Side-chain replacements in a minibinder against a SAF domain-containing protein

The binder covers a mixed surface on a SAF domain-containing protein from Cystobacterineae. One part is made of short helices, strands and loops bearing hydrophobic and polar side chains, and the other is a stretch of strand rich in charged residues. The binder is a 79-residue minibinder that lays two helices across both. All structures and outcomes here come from computational prediction, and none has been measured.

Target sequence: MNVSGGTPPSQGGSPMPWMVGLLVGGMVGMVLAGGGGYVLAKRQANKMRQGWNLVPVVVAAVDLAEDTVVTFDMISQRSVPEQFVTGSVVKPDSASYIVNQKILVPVLAGDPLLWSQFETKKQPVVLIAAQDIPTGVVLDTQDLIERRMPQELVTPSYVPKEDQPKVVGRTVSAPFRKGDPILWTHLQTEPAPVAPKRR

Starting binder sequence: SNDEEIEAREAELYKEIAEDNKRIDELHKELNAKMVEFWGKPERPQATPQDLAEMKAILAEIMRLNAEVDALEAELDAL

The two are predicted to dock like this:
């Protein structure tokens, strides 16, 4: 009785303890349908549907003291349900960015690592207008330059370098001056149907 | 004129920054792939000394390129 036999026979003094164990185990199994037994039973049917998609996250492999410089051996990954993942959790595809960085708070082994816990914040590379870009212009790679910017200054409207392929070909709906950050809010939603030729 | 020299230097700096950022991204992807490879094993094997040396070399090159971008951006800001 894996999940159903998990609780002790708390009823005491029963002359048939195996019967009590079966009864209690059955009730625990049913109660845990949304918990432990539920997690196991959802291994196939339910964990793929809603917030039960498992995603990997970066965790501490050992206890980390405050002011520890993180090394490769101090971190690992663990799969967790997507619904337990906040936007500040370090993902494995970004794990190399926290190596050789100082952690500002103690973290227990097994706990997810958060970007906010590190002294040196990731400095996203964002796109900047290389020159004045008037309304109606279709963006080309020559219009864009890259600058690193402190994370705290970057709003969701800023276009990161990684999204350059998504913005090349879009029409500017509000102008940029040279040196302005490229903003999603100043671009039309869909790229032009044909690769633009600057006239 | 001065403006043409400044624009030419800016264009050169922008190109160097973009090349370095691209290389930094490639190195981060390589480093992450190496890190995840030994994390993905069932028994979580310890990285060998050679694995650690390779990862440290990639990290050192990332750090060198980040310092280079710092210098390039400082020069760009001074123009």
């Amino acid at each position: 009785m894996n999940v159903s036999g998990g609780t002790p026979p708390s009823q005491g003094g029963s002359p048939m303890p195996w019967m009590v164990g079966l009864l209690v185990g059955g009730m625990v199994g049913m109660v845990l349908a949304g918990g432990g037994g539920y997690v196991l039973a959802k291994r196939q049917a339910n964990k793929m549907r809603q917030g039960w998609n498992l995603v990997p996250v970066v965790v501490a492999a050992v206890d980390l003291a405050e002011d520890t410089v993180v090394t490769f051996d101090m971190i690992s990954q663990r799969s967790v349900p997507e619904q337990f993942v906040t936007g500040s959790v370090v993902k494995p595809d970004s794990a190399s960015y926290i190596v050789n960085q100082k952690i500002l708070v103690p973290v227990l082994a097994g706990d997810p690592l958060l970007w906010s816990q590190f002294e040196t914040k990731k400095q996203p590379v964002v796109l900047i207008a290389a020159q004045d870009i008037p309304t109606g212009v279709v963006l080309d790679t020559q219009d864009l330059i890259e600058r690193r910017m402190p994370q705290e200054l970057v709003t969701p409207s800023y276009v990161p370098k990684e999204d350059q392929p998504k913005v090349v070909g879009r029409t500017v709906s509000a102008p940029f001056r040279k040196g302005d950050p490229i903003l999603w809010t100043h671009l039309q939603t869909e790229p032009a149907p044909v690769a633009p030729k600057r006239r | 004129s001065n403006d043409e020299e400044i624009e030419a230097r800016e264009a050169e700096l922008y190109k160097e920054i973009a090349e370095d950022n691209k290389r930094i991204d490639e190195l981060h992807k390589e480093l992450n792939a190496k890190m995840v490879e030994f994390w993905g094993k069932p028994e979580r094997p310890q990285a060998t000394p050679q694995d650690l040396a390779e990862m440290k070399a990639i990290l050192a090159e990332i750090m060198r390129l980040n310092a280079e971008v710092d210098a390039l951006e400082a020069e760009l800001d001074a123009l």

The first variant combines A18S and H28F in the binder's first helix. Ala18 only grazes the target's Glu146, while His28 hydrogen-bonds to the target's Ser96 and rests against Ser96 and Tyr97. Set against the starting design, its predicted binding is far inferior. The variant cannot be placed reliably on the target. Phenylalanine cannot make the histidine's hydrogen bond, a plausible cause, though the two replacements are not separated.

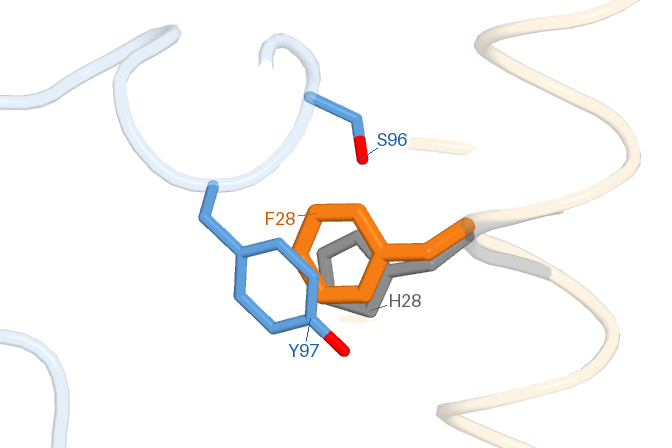
H28F laid onto the earlier design's pose beside target Ser96 and Tyr97, with the old side chain gray, the new one orange and target residues blue. Dashes in these pictures mark polar contacts in a single prediction; only those that persist from model to model count as bonds in the text.

N32D replaces a binder asparagine that hydrogen-bonds to the backbone of target Asp93, Ala95 and Ser96, and to the Ser96 side chain. Scored against the target, it shows a predicted gain in affinity and becomes the best design so far. Aspartate gives up the bond to Asp93, keeps the others and now touches Ser94. Backbone NH groups at the start of a helix welcome a negative charge, which probably explains the gain.

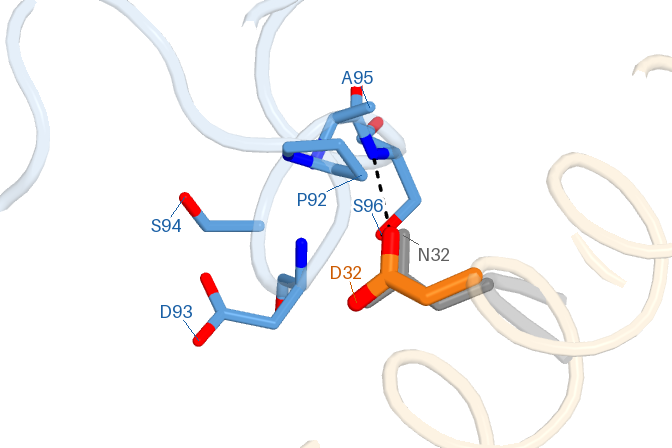
N32D with the target segment from Pro92 to Ser96.

On this Asp32 background, K56E reverses the charge of a second-helix lysine lying against the target's Phe72. The model gives essentially no change in binding, and Lys56 stays. Glutamate touches the same ring, suggesting that the contact depends little on charge.

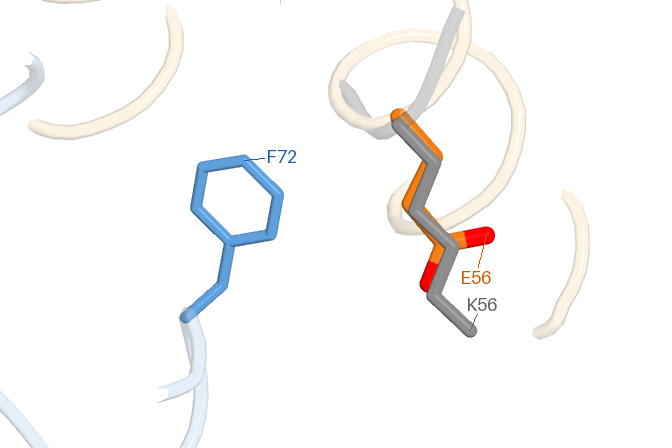
K56E beside target Phe72.

L52R and L59F together replace two binder leucines that both contact target Phe72. Their predicted effect on binding is negative. Arg52 forms a salt bridge with the target's Asp73, and Phe59 lies against its Val99 and Asn100. Both have left Phe72, and the new contacts apparently do not make up for that.

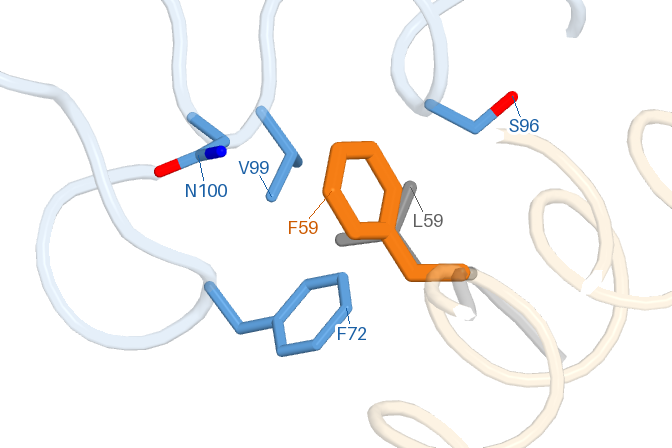
L59F among target Phe72, Ser96, Val99 and Asn100.

D25Y replaces the binder aspartate that forms a salt bridge with target Lys161. With this replacement, the modelled complex holds about as well as before, and Asp25 is retained. Tyrosine finds no lasting partner, so the bridge seems to contribute little.

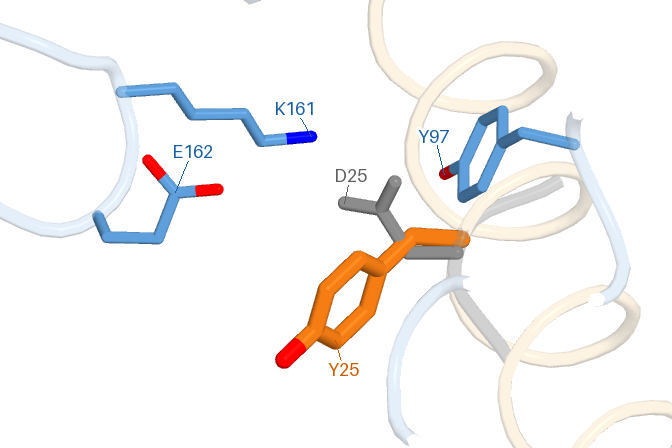
D25Y near target Tyr97, Lys161 and Glu162.

N66L changes a binder asparagine that just brushes target Arg148. Set against the best design so far, the variant is predicted to be a weaker binder. Leucine is equally marginal, and the binder's Val69 loses its contact with Arg148. A hydrophobic group here may disturb how the arginine sits.

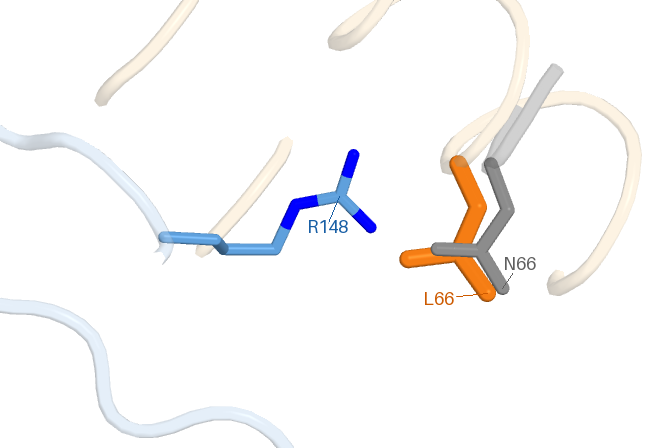
N66L beside target Arg148.

M35Q alters a binder methionine nestled among target Phe72, Ile75, Ala95, Ser96 and Val99. In comparison with the best design so far, its computed binding proves far inferior. Glutamine touches Phe72 and hydrogen-bonds to its backbone, but loses the rest. A polar amide is probably a poor match for this largely hydrophobic pocket.

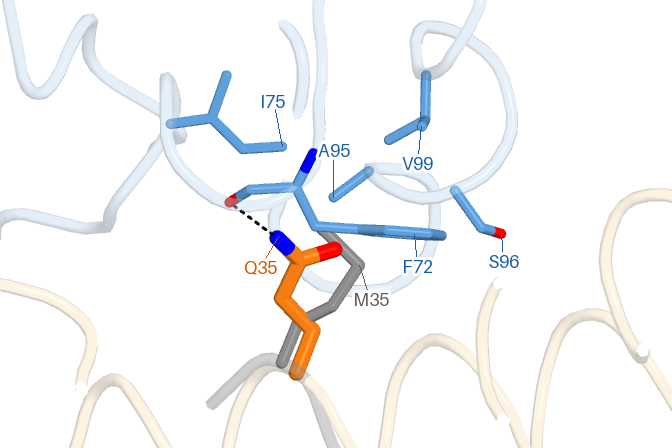
M35Q with target Phe72, Ile75, Ala95, Ser96 and Val99.

L52N replaces one of the binder leucines on target Phe72. Scoring shows no real change in predicted affinity, and Leu52 remains. Asparagine leaves the ring and only skims target Asp73. This leucine's contact therefore looks dispensable, which casts suspicion on L59F in the earlier pair without clearing Arg52.

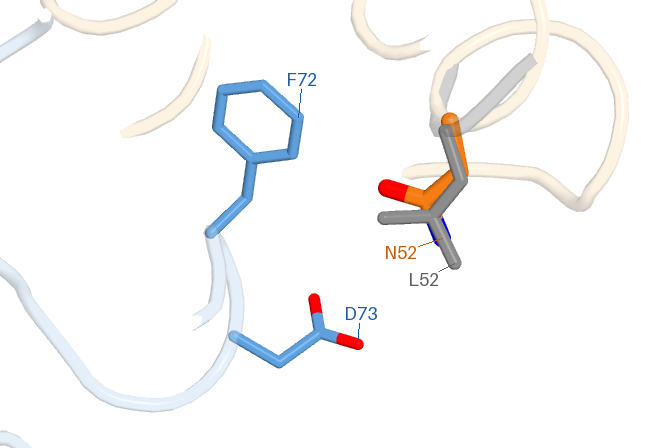
L52N near target Phe72 and Asp73.

A18I enlarges the binder alanine at the edge of target Glu146. Predicted binding is about the same, so Ala18 stays. Isoleucine makes fuller contact with the glutamate, but a hydrocarbon against a charged side chain presumably earns little.

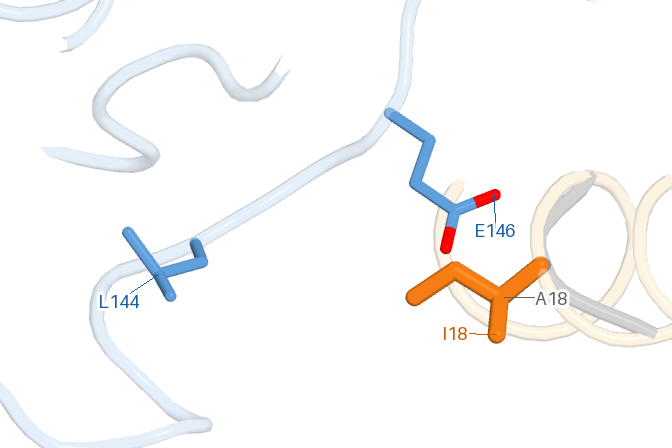
A18I near target Leu144 and Glu146.

D32V and N66T replace the binder aspartate bonded to target Ala95 and Ser96 and the asparagine bordering target Arg148. The computed effect on binding is strongly negative. Val32 touches only the target's Asp93, while Thr66 remains peripheral. The lost hydrogen bonds are the likelier cause, although position 66 has shown some sensitivity and may contribute.

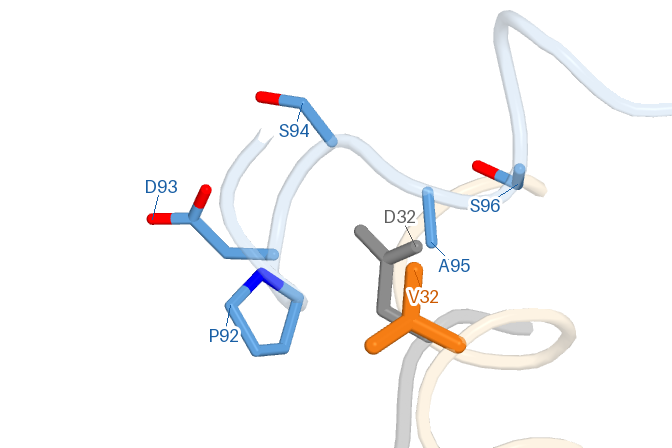
D32V with the target segment from Pro92 to Ser96.

D32R replaces the same aspartate, this time together with W39F. The binder's Trp39 lies against target Val58, Ile75, Ser76, Gln77 and Pro92, and hydrogen-bonds to the Ile75 backbone. Owing to this pair, the predicted complex weakens sharply. No trustworthy binding arrangement emerges. Arginine brings bulk and positive charge to a site that seems to prefer a small acceptor, and phenylalanine lacks the indole NH, so either could be responsible.

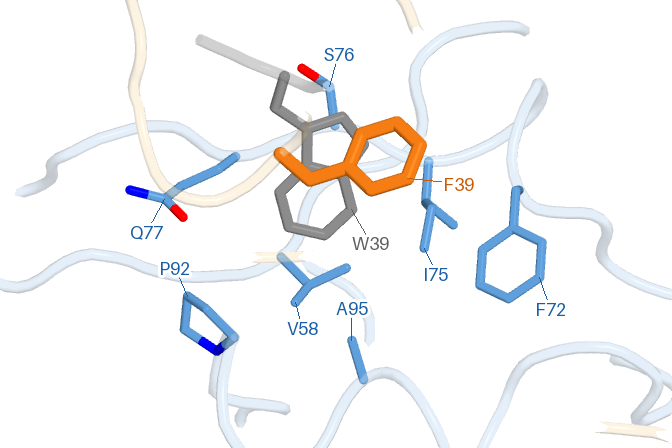
W39F with target Val58, Phe72, Ile75, Ser76, Gln77, Pro92 and Ala95.

D25E and M35V change the binder's partner for target Lys161 and its pocket methionine. Against the best design so far, this variant is expected to be a much weaker binder. Glu25 preserves the salt bridge, whereas Val35 reaches only the target's Phe72. Since position 25 tolerates even tyrosine, the likely cause is that valine is too short to fill the pocket.

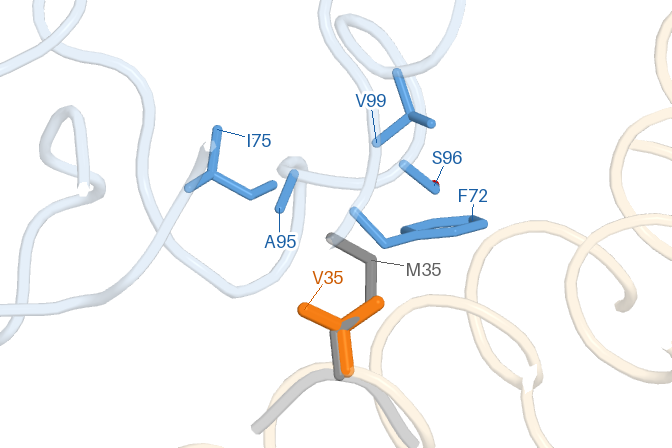
M35V with target Phe72, Ile75, Ala95, Ser96 and Val99.

M35Y puts an aromatic ring in place of that methionine, between target Phe72 and Val99. Its modelled binding is found to be far inferior to that of the best design so far. Tyrosine keeps the target's Phe72, Ile75 and Ala95, but leaves Ser96 and Val99 for Pro92 and Ser76, bonding to the Ser76 backbone. The binder's Trp39 loses its hold on Ile75 and Ser76, so the ring appears to crowd out its neighbor.

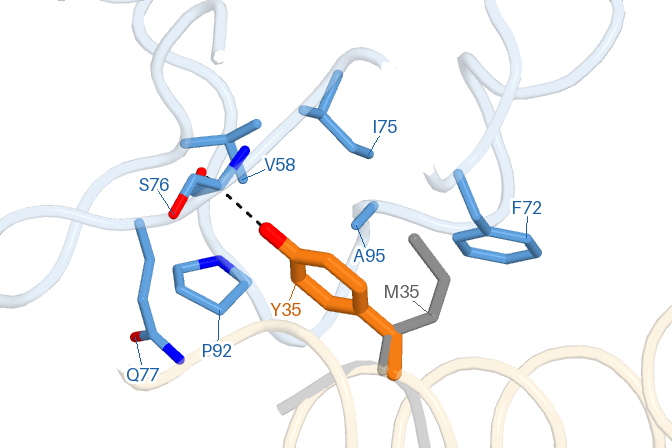
M35Y with target Val58, Phe72, Ile75, Ser76, Gln77, Pro92 and Ala95.

L59Y replaces the binder's Leu59, which leans on target Phe72. Scored against the target, it gives a predicted loss in affinity. Tyrosine contacts the target's Asn100 instead. Both aromatic residues tried here move off Phe72, suggesting that they are too large for the leucine's place.

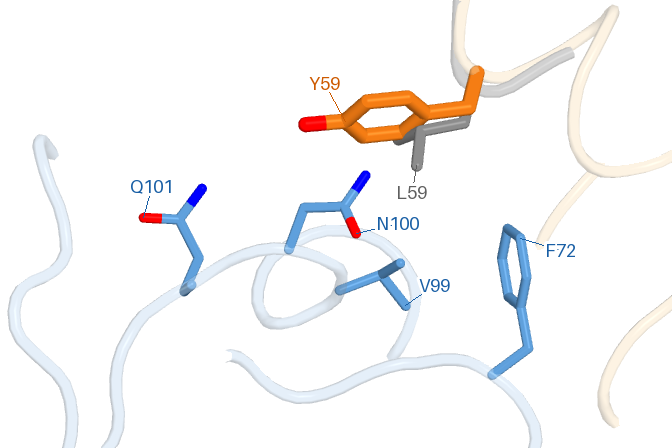
L59Y among target Phe72, Val99, Asn100 and Gln101.

F38Y and P42R change two first-helix residues, neither in consistent contact with the target. The prediction is a better binder, and this becomes the best design so far. Tyr38 touches and hydrogen-bonds to target Asp73. Arg42 forms a salt bridge with Asp73 and bonds to the backbone of target Asp73 and Ile75. The new polar network probably outweighs the binder's Met35 losing contact with Ile75, but neither replacement can be credited alone.

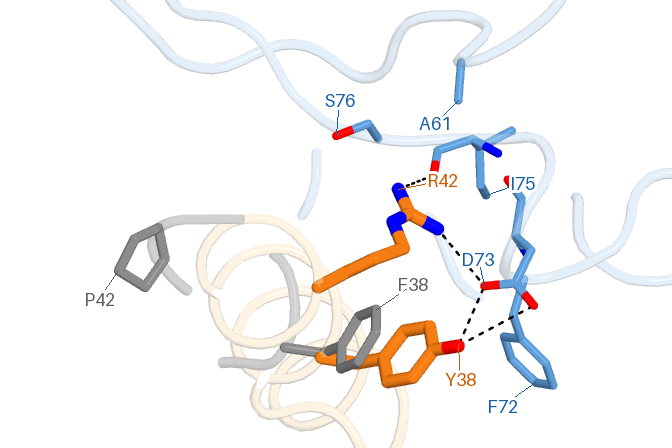
P42R and F38Y, with the old binder laid onto the new pose, near target Phe72, Asp73, Ile75 and Ser76.

With Asp32, Tyr38 and Arg42 in place, D20N removes the charge from a binder aspartate that has no regular target partner. The predicted effect on binding is neutral, and Asp20 is kept. Asparagine makes no lasting contact either, as befits a position away from the interface.

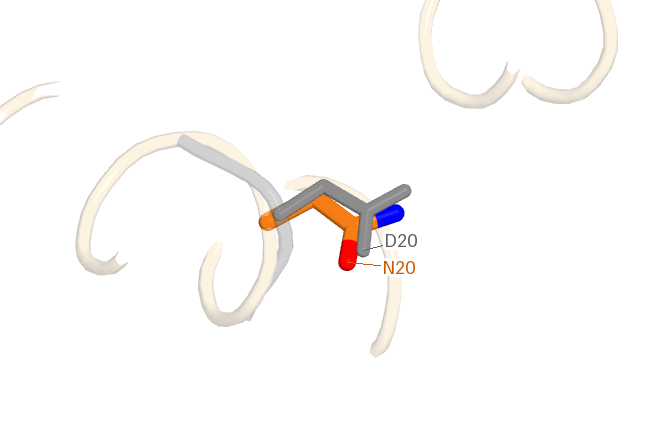
D20N, with no target residue close enough to be drawn.

K56E returns on this newer background, where the binder's Lys56 still lies against target Phe72. The modelled complex stays about as stable as before, and the replacement is not adopted. Glutamate again keeps the contact, supporting the idea that charge matters little here.

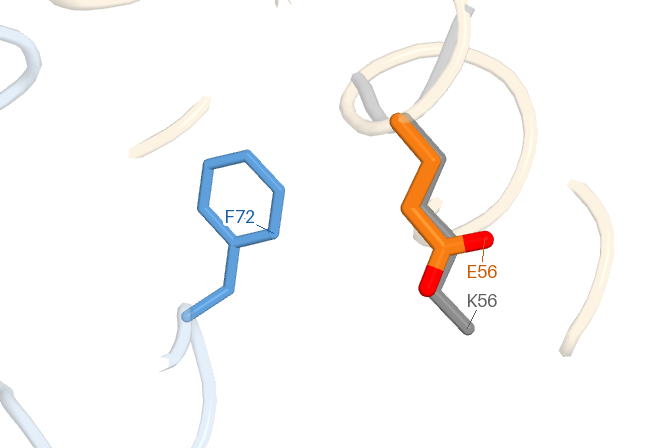
K56E beside target Phe72.

R44K replaces a binder arginine that hydrogen-bonds to target Ser76 in the starting design but has no persistent contact by now. Set against the best design so far, the variant is predicted to be an equivalent binder, and Arg44 stays. Lysine keeps the charge and likewise finds no partner, so there seems little to gain or lose.

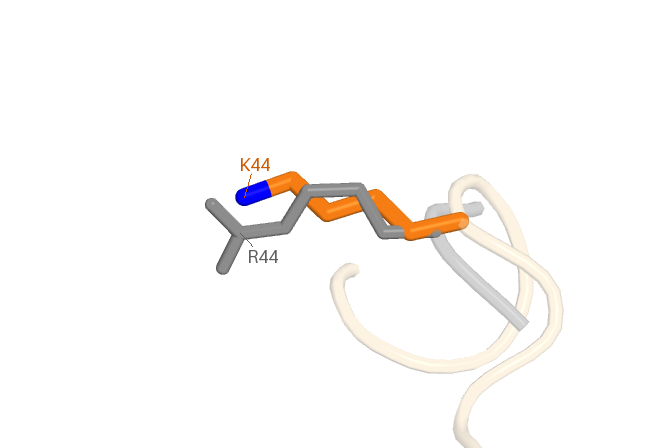
R44K, with no target residue close enough to be drawn.

The best design overall carries N32D, F38Y and P42R. It is predicted to bind far better than the starting design, and its interface is modelled with confidence.

Final binder sequence: SNDEEIEAREAELYKEIAEDNKRIDELHKELDAKMVEYWGKRERPQATPQDLAEMKAILAEIMRLNAEVDALEAELDAL

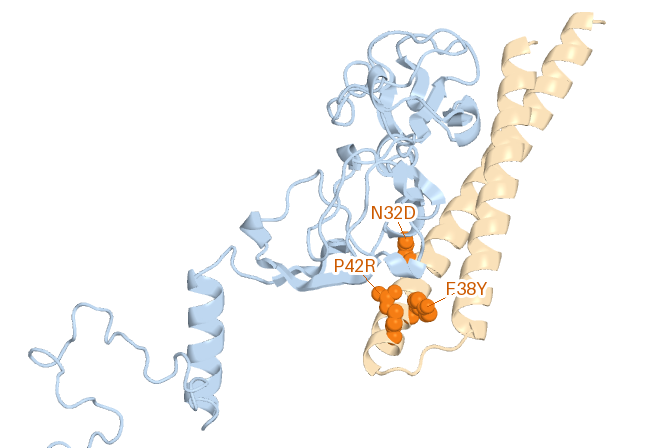
The whole final complex, with the target pale blue, the binder pale orange and the side chains that differ from the start as orange spheres.

For this target, the predictions favor a hydrophobic center with well-placed polar bonds around it. Binder position 35 suits a long, flexible, unbranched hydrophobic side chain, methionine, in the pocket by target Phe72, and position 59 prefers leucine against that ring. Position 32 suits a small, negatively charged acceptor facing target Ala95 and Ser96. Tyr38 and Arg42, as a pair, supply hydrogen bonds and positive charge to target Asp73. The binder's His28 and Trp39, which combine ring contacts with hydrogen bonds, look worth keeping, though neither is tested alone. The salt bridges from binder Asp70, Glu73 and Asp77 to the target's Arg147 and Arg148 patch also remain in the final model, untested.

Binder positions 18, 20, 25, 44, 52 and 56 tolerate the single replacements tried, with no predicted gain. The predictions argue against polar, short or bulky residues at 35, aromatic rings at 59, leucine at 66 and, less certainly, anything that gives up the hydrogen bonds at 32.